# Fitting an antibody to a homing endonuclease

The starting antibody covered a largely helical face of the LAGLIDADG homing endonuclease from Coccomyxa viridis, where a hydrophobic patch lay beside a cluster of aspartates and arginines.

Target: MGRYQHKMDSEDIVDKLRYVAGFFDIAGDARIEKGTRLLVSIDRPLASRPNLMRIKEMFGGLVLPSTRGWCVWKVYDDDAIRFVRFIKPHTRIKRRQLEAAEGFSMPASDIRLRRAA

Starting Fv: VH: DVQLQESGPSLVKPSQTLSLTCSVTGDSITSNLWSWIRKFPGNRLEYMGYVFPGGSTVYNPSLKSRISITRDTSKNQYYLDLNSVTTEDTATYYCANYYGTYWGQGTLVTVSA VL: DIVLTQSPATLSVTPGNSVSLSCRASQSISNSLHWYQQKSHESPRLLIKYASRLLSGIPSRFSGSGSGTDFTLSINSVETEDFGMYFCQQEYNLYITFGGGTKLEIK

Computed backbone of the complex, before any changes:
Amino acid sequence: MGRYQHKMDSEDIVDKLRYVAGFFDIAGDARIEKGTRLLVSIDRPLASRPNLMRIKEMFGGLVLPSTRGWCVWKVYDDDAIRFVRFIKPHTRIKRRQLEAAEGFSMPASDIRLRRAA
Amino acid sequence: DVQLQESGPSLVKPSQTLSLTCSVTGDSITSNLWSWIRKFPGNRLEYMGYVFPGGSTVYNPSLKSRISITRDTSKNQYYLDLNSVTTEDTATYYCANYYGTYWGQGTLVTVSA
Amino acid sequence: DIVLTQSPATLSVTPGNSVSLSCRASQSISNSLHWYQQKSHESPRLLIKYASRLLSGIPSRFSGSGSGTDFTLSINSVETEDFGMYFCQQEYNLYITFGGGTKLEIK
Repeated sequence: MGRYQHKMDSEDIVDKLRYVAGFFDIAGDARIEKGTRLLVSIDRPLASRPNLMRIKEMFGGLVLPSTRGWCVWKVYDDDAIRFVRFIKPHTRIKRRQLEAAEGFSMPASDIRLRRAA
Repeated sequence: DVQLQESGPSLVKPSQTLSLTCSVTGDSITSNLWSWIRKFPGNRLEYMGYVFPGGSTVYNPSLKSRISITRDTSKNQYYLDLNSVTTEDTATYYCANYYGTYWGQGTLVTVSA
Repeated sequence: DIVLTQSPATLSVTPGNSVSLSCRASQSISNSLHWYQQKSHESPRLLIKYASRLLSGIPSRFSGSGSGTDFTLSINSVETEDFGMYFCQQEYNLYITFGGGTKLEIK
């Protein structure tokens, strides 16, 4: 992204996106789970859980324990697509993975199905 | 069953601050991103800005420092403040979720002396 | 800023005929283009996301196509309930923008 000429809040968001992109480049994964759903995840040692909680504050999702001594942040579907689009400009290592994930066209979110049912 | 409802004054004088409330039911405002959009006379839409689950905001550059989007998570409400309004700010104001699947009914705000 | 230019501004059609509405982006936005319908006195209604993904509950006569800079909303066999405004919206970056709209009206 180019330089923003906006309120301090917008510039604050760009800094946070760069922070998250750093974590994604190191430990992130974006993949199609079971051929049907885009999943974005970041796996970290348990000591890094506060950093995953900051990512959750921006992008939603869940922070869950994973293997012993580790935790994971996960998002699916529309939230995952948004993550990919917001983060991709700030990644250096995993950009190709994010480009591939961005090209995946997900079905509409199941949120509407929960309500209709 | 997410529902959004705008509330606030329908008439604001030039140079004053336009303040609107969006009341959300059926979802927590800390679980999603939430937006303000307006429709001008002549059927032009403008995306004004949105707030992240953690409270950070993104604003339309054309609104510069005039706009503020805030929240009260205990009331499950989020707010629009637009400072220093002119007659060009006359519009129907909508609250909506970021993904555009849920909208309030809209509220017309007229800026007039 | 990413500018979306919709054409035509007004499109008159007899019910039963098919139409195509154009949205052109000032730069490539990949498939980050969504389409909304807004009828008189109603809130906008999301029809299509990511250029071609039809939302649940939207009639199959609506379809979307395009990628990059040129996008099309197609309505096969227009029905009387379809008249109103149509807007494209991009979500490629932080700063979401709408097109100027196309008014679909009865001929």

All structures and binding outcomes here were computed, and none was measured experimentally. Antibody residues carry H: or L: for the heavy or light chain, numbered sequentially along each, and target residues have no prefix. Each candidate was built on the best design so far, the baseline.

## 1. H:G54Y, H:Y98R and H:Y102R

H:Gly54 shared a backbone hydrogen bond with Glu57, H:Tyr98 leaned on Arg82, and H:Tyr102 had no consistent partner. Predicted engagement of the target by this candidate waned sharply. It could not be placed reliably, perhaps because H:Arg98 repelled Arg82 or losing glycine strained the loop.

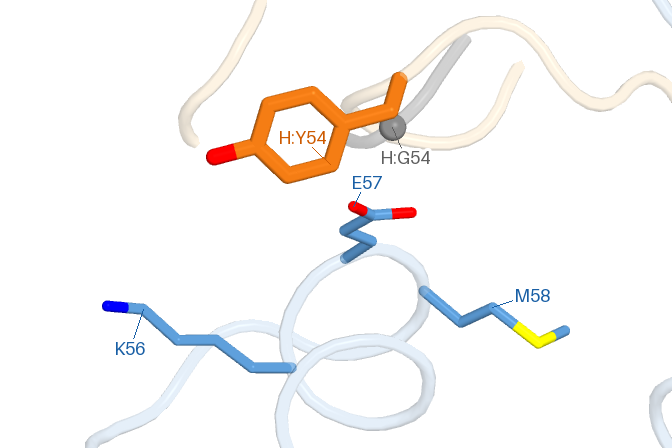
H:G54Y near Lys56, Glu57 and Met58, with the old residue gray, the new one orange and the target blue. Here and below, any dashes link polar atoms that lie close in one sampled model; a bond that most other predictions lack is treated as absent in the text.

## 2. H:S56W

H:Ser56 hydrogen-bonded to Lys16. Introducing tryptophan gave no real shift in predicted binding, so serine stayed. The antibody moved and the ring met Ile13, Lys16, Glu57 and Met58, possibly just offsetting the lost bond.

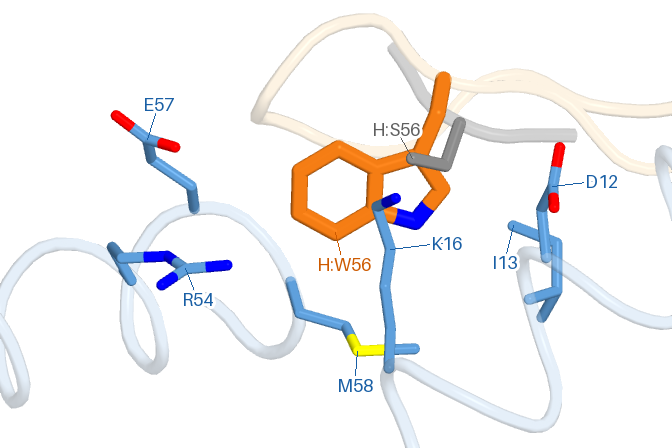
H:S56W beside Ile13, Lys16, Glu57 and Met58.

## 3. H:L33E, H:Y99K and L:R53N

H:Leu33 rested on Arg82, H:Tyr99 hydrogen-bonded with Asp78, Asp79 and Arg82, and L:Arg53 bonded to the Ser105 backbone. The mutated binder was predicted to underperform the baseline badly. No dependable pose emerged. Lysine could complement the aspartates, but probably could not replace tyrosine's combined packing and hydrogen bonding.

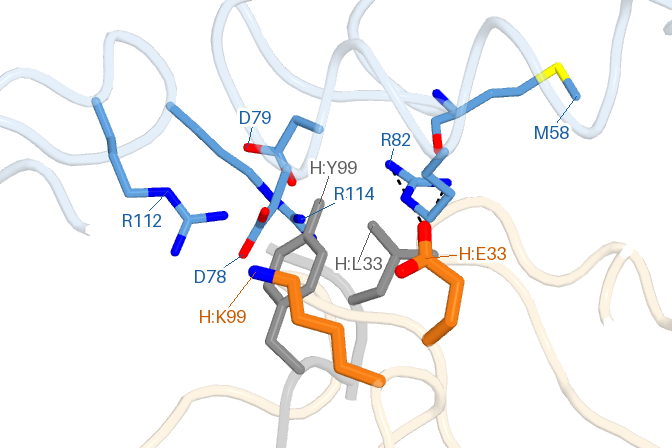
H:Y99K and H:L33E near Asp78, Asp79 and Arg82.

## 4. H:Y98K, H:Y99R and L:N93D

The two tyrosines covered Asp78, Asp79 and Arg82, while L:Asn93 grazed Phe86. In the model, this candidate engaged the target far less strongly than the baseline did. Its placement was uncertain, but with Arg82 beside the aspartates, this patch may welcome positive charge less than its acids suggest.

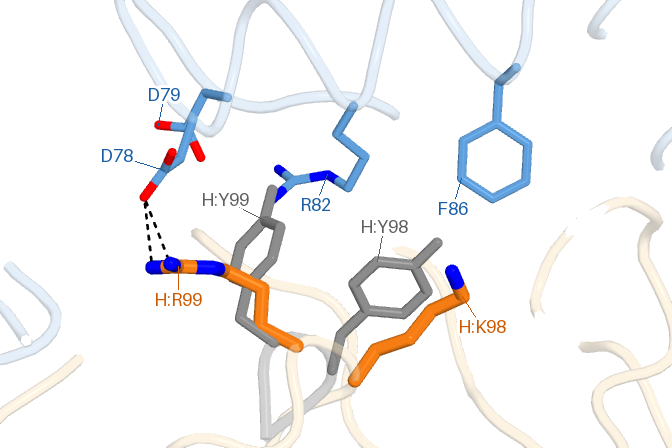
H:Y99R and H:Y98K near Asp78, Asp79, Arg82 and Phe86.

## 5. H:F52I and H:P53F

H:Phe52 sat against Ile13, Met58 and Phe86, while its CDR-H2 neighbor H:Pro53 only brushed Glu57, Met58 and Gly60. Predicted engagement intensified, and both mutations entered the baseline.

In a shifted pose, H:Ile52 touched Met58 and H:Phe53 lay across Glu57, Phe59 and Gly60. Glycine leaves its backbone exposed, which plausibly suited a flat ring. Elsewhere, L:Tyr50 gained a hydrogen bond to Asp78 while L:Asn31 lost one to Arg85.

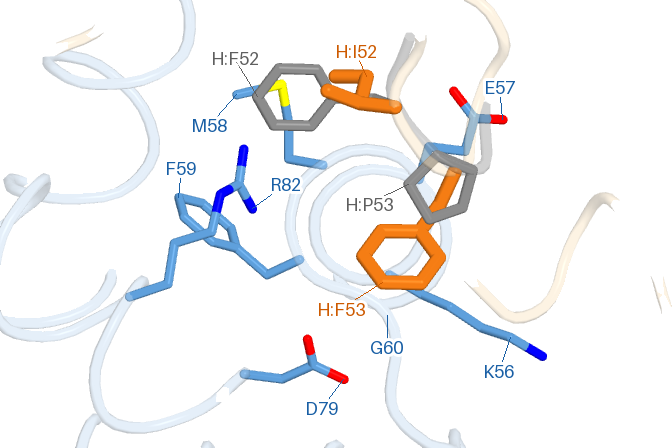
H:P53F and H:F52I beside Glu57, Met58, Phe59 and Gly60.

## 6. L:S32V

L:Ser32, in CDR-L1, now only skimmed Arg85. Introducing valine brought an improvement in predicted binding, and it was kept. Valine packed against Arg85, and H:Tyr99 settled onto Arg82, although L:Tyr50 lost its Asp78 bond. Arginine's charge sits on a hydrocarbon stem, which likely favored a small nonpolar neighbor.

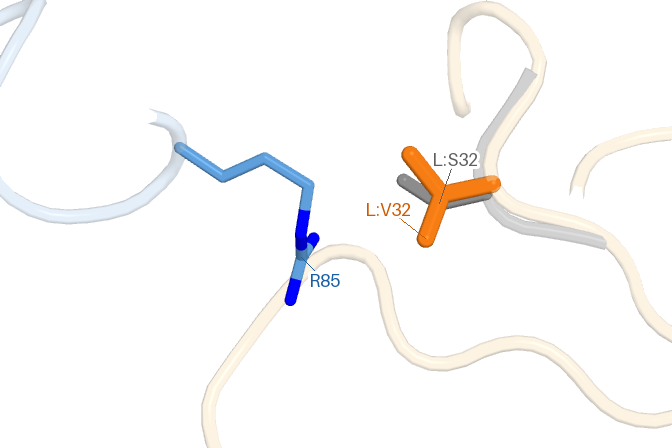
L:S32V beside Arg85, with the earlier binder overlaid on the new pose.

## 7. H:L33Q, L:S56Q and L:N93Y

All three original residues made glancing contacts: H:Leu33 with Asp79 and Arg82, L:Ser56 with Ala108, and L:Asn93 with Phe86. This binder was predicted to outbind the baseline and replaced it.

Both glutamines remained marginal, but L:Tyr93 packed against Leu17 and Phe86. L:Tyr92 also met Arg85, H:Thr70 reached Gln5, and L:Tyr50 regained Asp78. Covering the hydrophobic patch is a plausible explanation, though no mutation was tested alone.

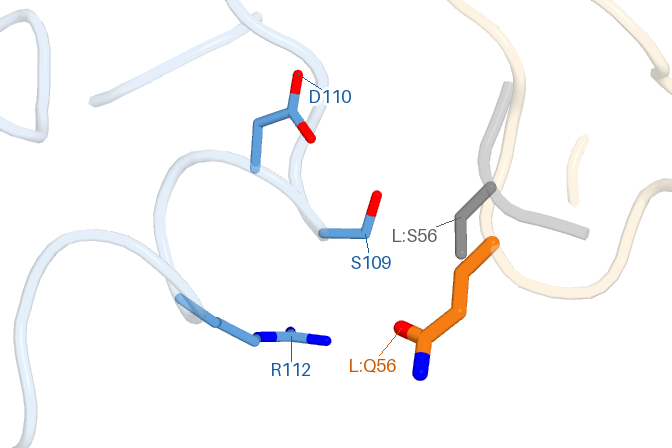
L:S56Q near Ser109, Asp110 and Arg112.

## 8. H:Q33R and L:Y93N

H:Gln33 lightly touched Met58 and Arg82, and L:Tyr93 covered Leu17 and Phe86. As modelled, this candidate engaged the target much less strongly than the baseline did.

H:Arg33 formed a salt bridge with Asp79 but crowded the like-charged Arg82. The pose moved, H:Tyr99 lost its bonds to the target backbone, and L:Asn93 scarcely reached Phe86. Repulsion and lost packing may both have contributed.

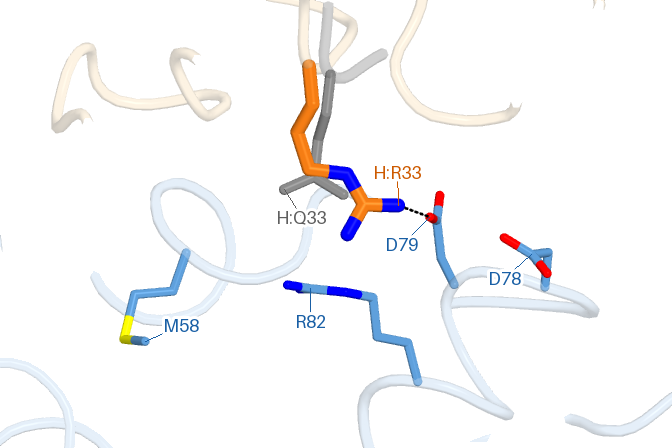
H:Q33R among Met58, Asp78, Asp79 and Arg82.

## 9. H:F53N, L:Q56H and L:L94V

H:Phe53 lay on Phe59 and Gly60, L:Gln56 grazed Arg112, and L:Leu94 contacted Met8, Asp9 and Ile13. Computed engagement waned steeply. H:Asn53 moved to Glu57, L:Val94 moved to Phe86, and L:His56 had no lasting contact. The smaller side chains at H:53 and L:94 probably failed to hold their former patches.

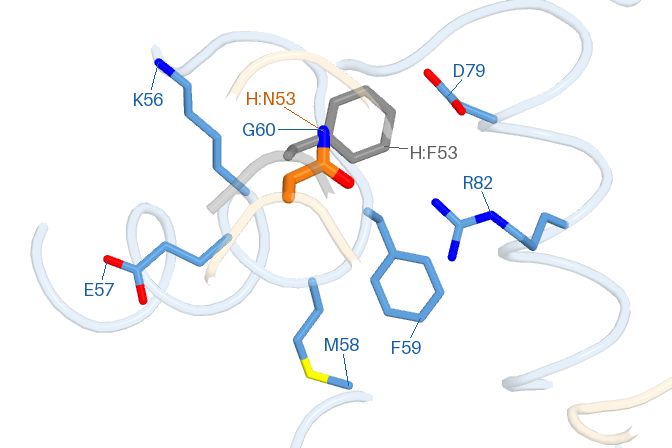
H:F53N near Glu57, Phe59 and Gly60.

## 10. H:F53Q, H:G55D and H:T57A

Along CDR-H2, H:Phe53 covered Phe59 and Gly60, H:Gly55 brushed Gln5 and His6, and H:Thr57 touched Gln5 while pairing backbones with His6 and Met8. Introducing these mutations produced a large decline in predicted binding. Without a trustworthy pose the cause was unclear, though the missing ring was one suspect.

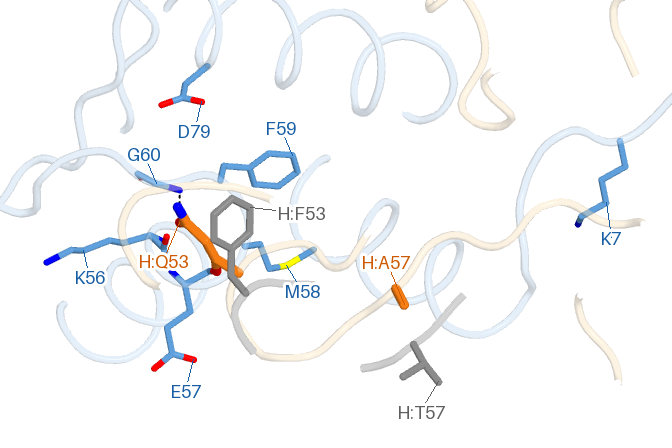
H:F53Q and H:T57A near Lys7, Glu57, Phe59 and Gly60.

## 11. H:Q33E and H:F53G

H:Gln33 sat loosely by Met58 and Arg82, and H:Phe53 rested on Phe59 and Gly60. This binder was computed to underperform the baseline by a wide margin. It found no convincing placement. Glycine removed the ring and may have loosened the loop, but its effect could not be separated from glutamate's.

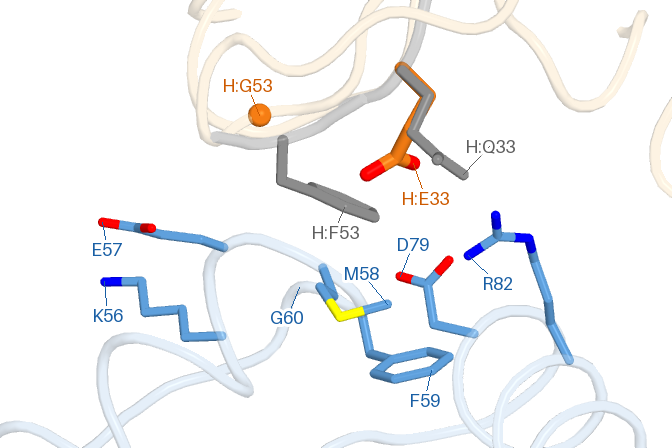
H:F53G and H:Q33E overlaid on the earlier pose, near Phe59, Gly60, Asp79 and Arg82.

## 12. H:F53Y, L:Y92F and L:Y93H

H:Phe53 met Phe59 and Gly60, while in CDR-L3, L:Tyr92 held Arg85 and L:Tyr93 covered Leu17 and Phe86. The candidate was predicted to engage the target far less strongly than the baseline did.

H:Tyr53 kept the ring's contacts and added a hydrogen bond to Asp79. However, L:Phe92 only skimmed Arg85 and Phe86, and L:His93 had no stable partner, suggesting that the damage lay in the light chain.

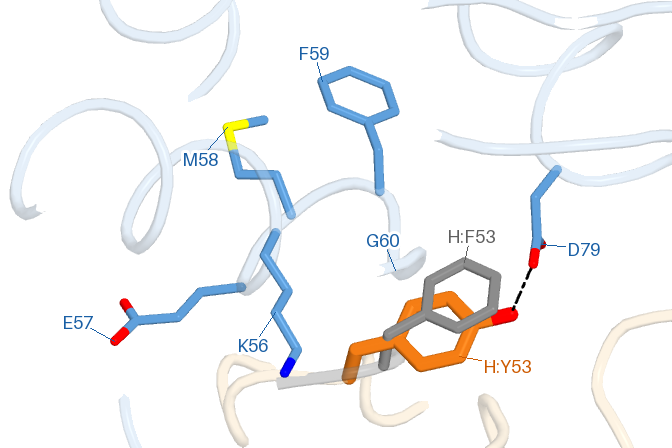
H:F53Y beside Phe59, Gly60 and Asp79.

## 13. H:I52S, L:K49H and L:Y93I

H:Ile52 touched Met8, the framework residue L:Lys49 formed a salt bridge with Asp78, and L:Tyr93 lay against Leu17 and Phe86. Modelled engagement waned dramatically. No pose was reliable, but a mostly neutral histidine would likely forfeit the salt bridge, and the other mutations offered less packing surface.

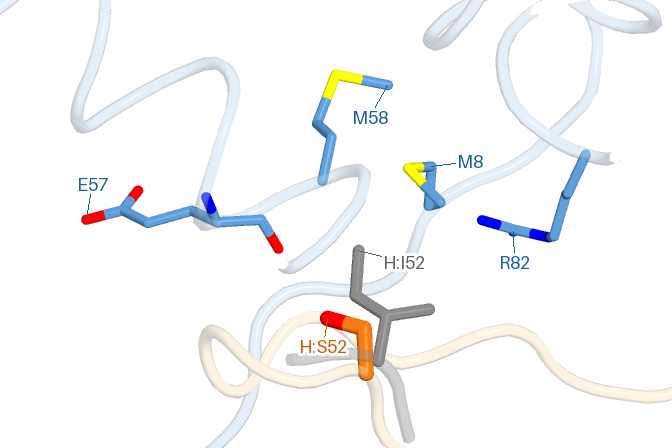
H:I52S overlaid on the earlier pose, near Met8, Glu57, Met58 and Arg82.

## 14. H:I52L

H:Ile52 leaned on Met8. Introducing leucine gave essentially no shift in predicted binding, and isoleucine stayed. Leucine contacted Met58 as the pose moved. H:Thr57 lost its backbone bonds to His6 and Met8, apparently offset by new bonds from H:Phe53 to Glu57 and H:Ser56 to Lys16.

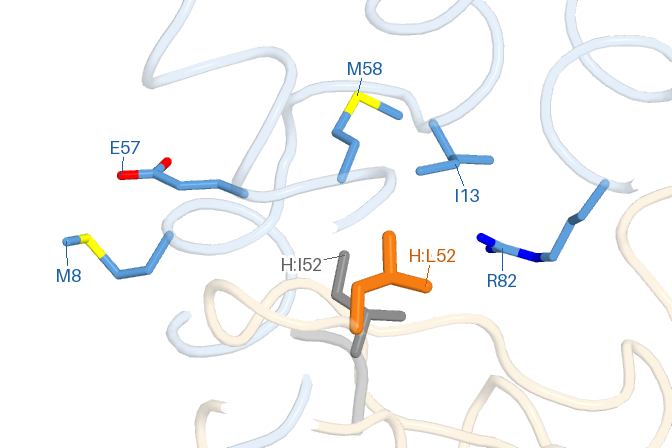
H:I52L near Met8, Ile13 and Met58.

## 15. H:F53V

H:Phe53 spanned Phe59 and Gly60. The binder with valine underperformed the baseline in the prediction. Valine touched Glu57 instead, and the antibody shifted away from His6 and Met8. Hydrophobicity alone seemed insufficient without the ring's reach and flat face.

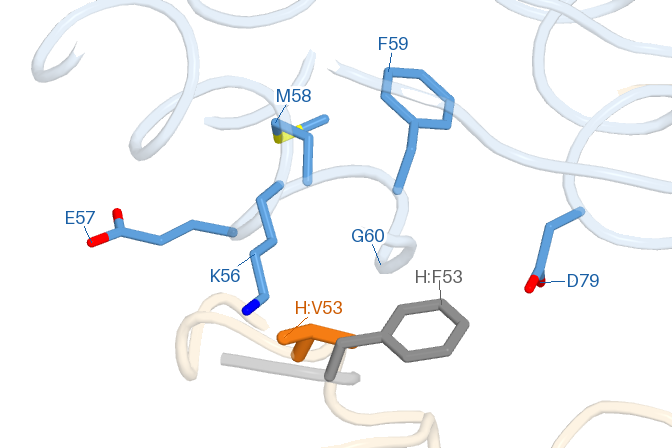
H:F53V near Glu57, Phe59 and Gly60.

## 16. H:I52F

This mutation returned H:Ile52, which contacted Met8, to the original phenylalanine. The candidate was predicted to engage the target about as strongly as the baseline did, and was not adopted.

The ring met Ile13, Met58, Arg82 and Phe86 in a shifted pose that lacked the H:Thr57 backbone bonds. Since reversal cost so little, H:P53F probably drove the gain in candidate 5.

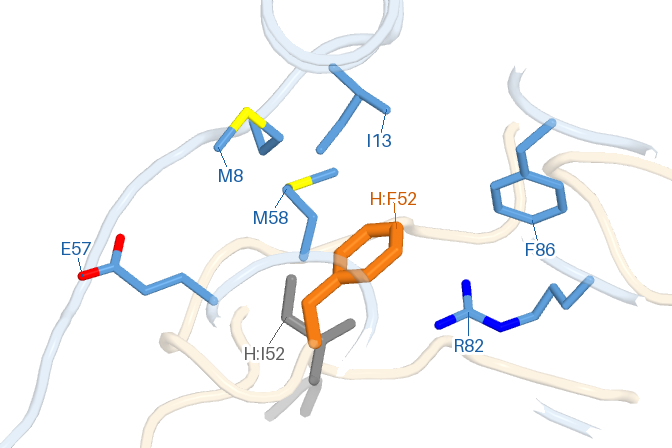
H:I52F among Met8, Ile13, Met58, Arg82 and Phe86.

## 17. L:L94F

L:Leu94 nestled against Met8, Asp9 and Ile13. With phenylalanine there, predicted engagement waned. The ring contacted Ile13, Leu17 and Phe86, and both it and H:Val58 lost Met8. It may have abandoned useful packing for a patch that L:Tyr93 already covered.

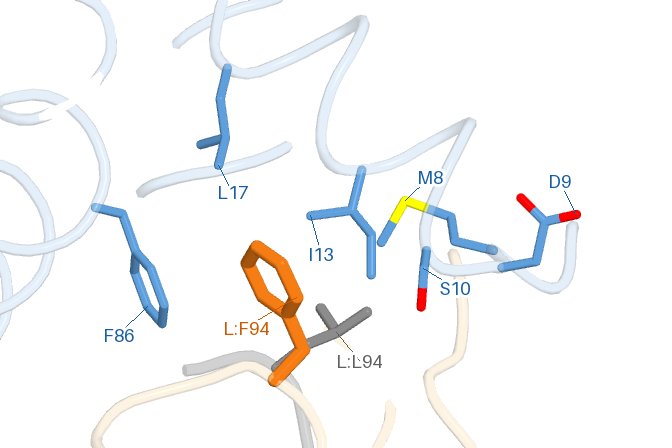
L:L94F among Met8, Asp9, Ile13, Leu17 and Phe86.

## What this target wants

Candidate 7 was the best design, with far better predicted binding than the start. It carried H:L33Q, H:F52I, H:P53F, L:S32V, L:S56Q and L:N93Y.

Final Fv: VH: DVQLQESGPSLVKPSQTLSLTCSVTGDSITSNQWSWIRKFPGNRLEYMGYVIFGGSTVYNPSLKSRISITRDTSKNQYYLDLNSVTTEDTATYYCANYYGTYWGQGTLVTVSA VL: DIVLTQSPATLSVTPGNSVSLSCRASQSISNVLHWYQQKSHESPRLLIKYASRLLQGIPSRFSGSGSGTDFTLSINSVETEDFGMYFCQQEYYLYITFGGGTKLEIK

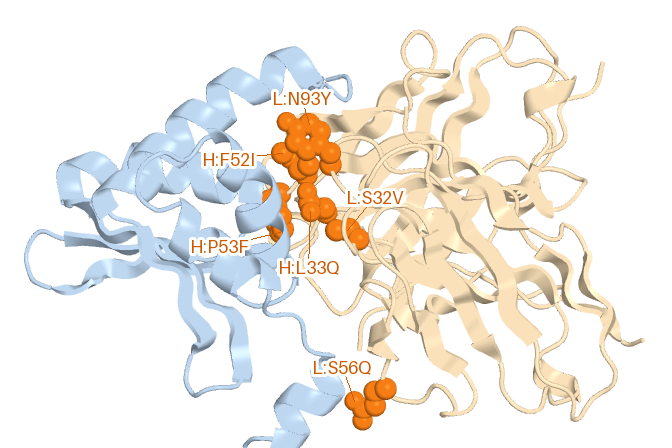
The final complex, with the target pale blue, the binder pale orange and the mutated side chains as orange spheres.

The predictions favored an aromatic ring at H:53 over Phe59 and Gly60, a small nonpolar residue at L:32 against Arg85, and leucine over phenylalanine at L:94. Tyrosine at L:93 appeared to suit Leu17 and Phe86, though it was only tested alongside other mutations. H:52 accepted isoleucine, leucine or phenylalanine.

Around the charged cluster, the favored design kept H:Tyr98 on Arg82 and H:Tyr99 on Asp78 and Asp79, with salt bridges from L:Lys49 to Asp78 and L:Glu91 to Arg85. The predictions argued against shrinking H:53 and, on the evidence of combined mutations, against adding charge at H:33, H:98 or H:99, where the target's acidic and basic side chains lay close together.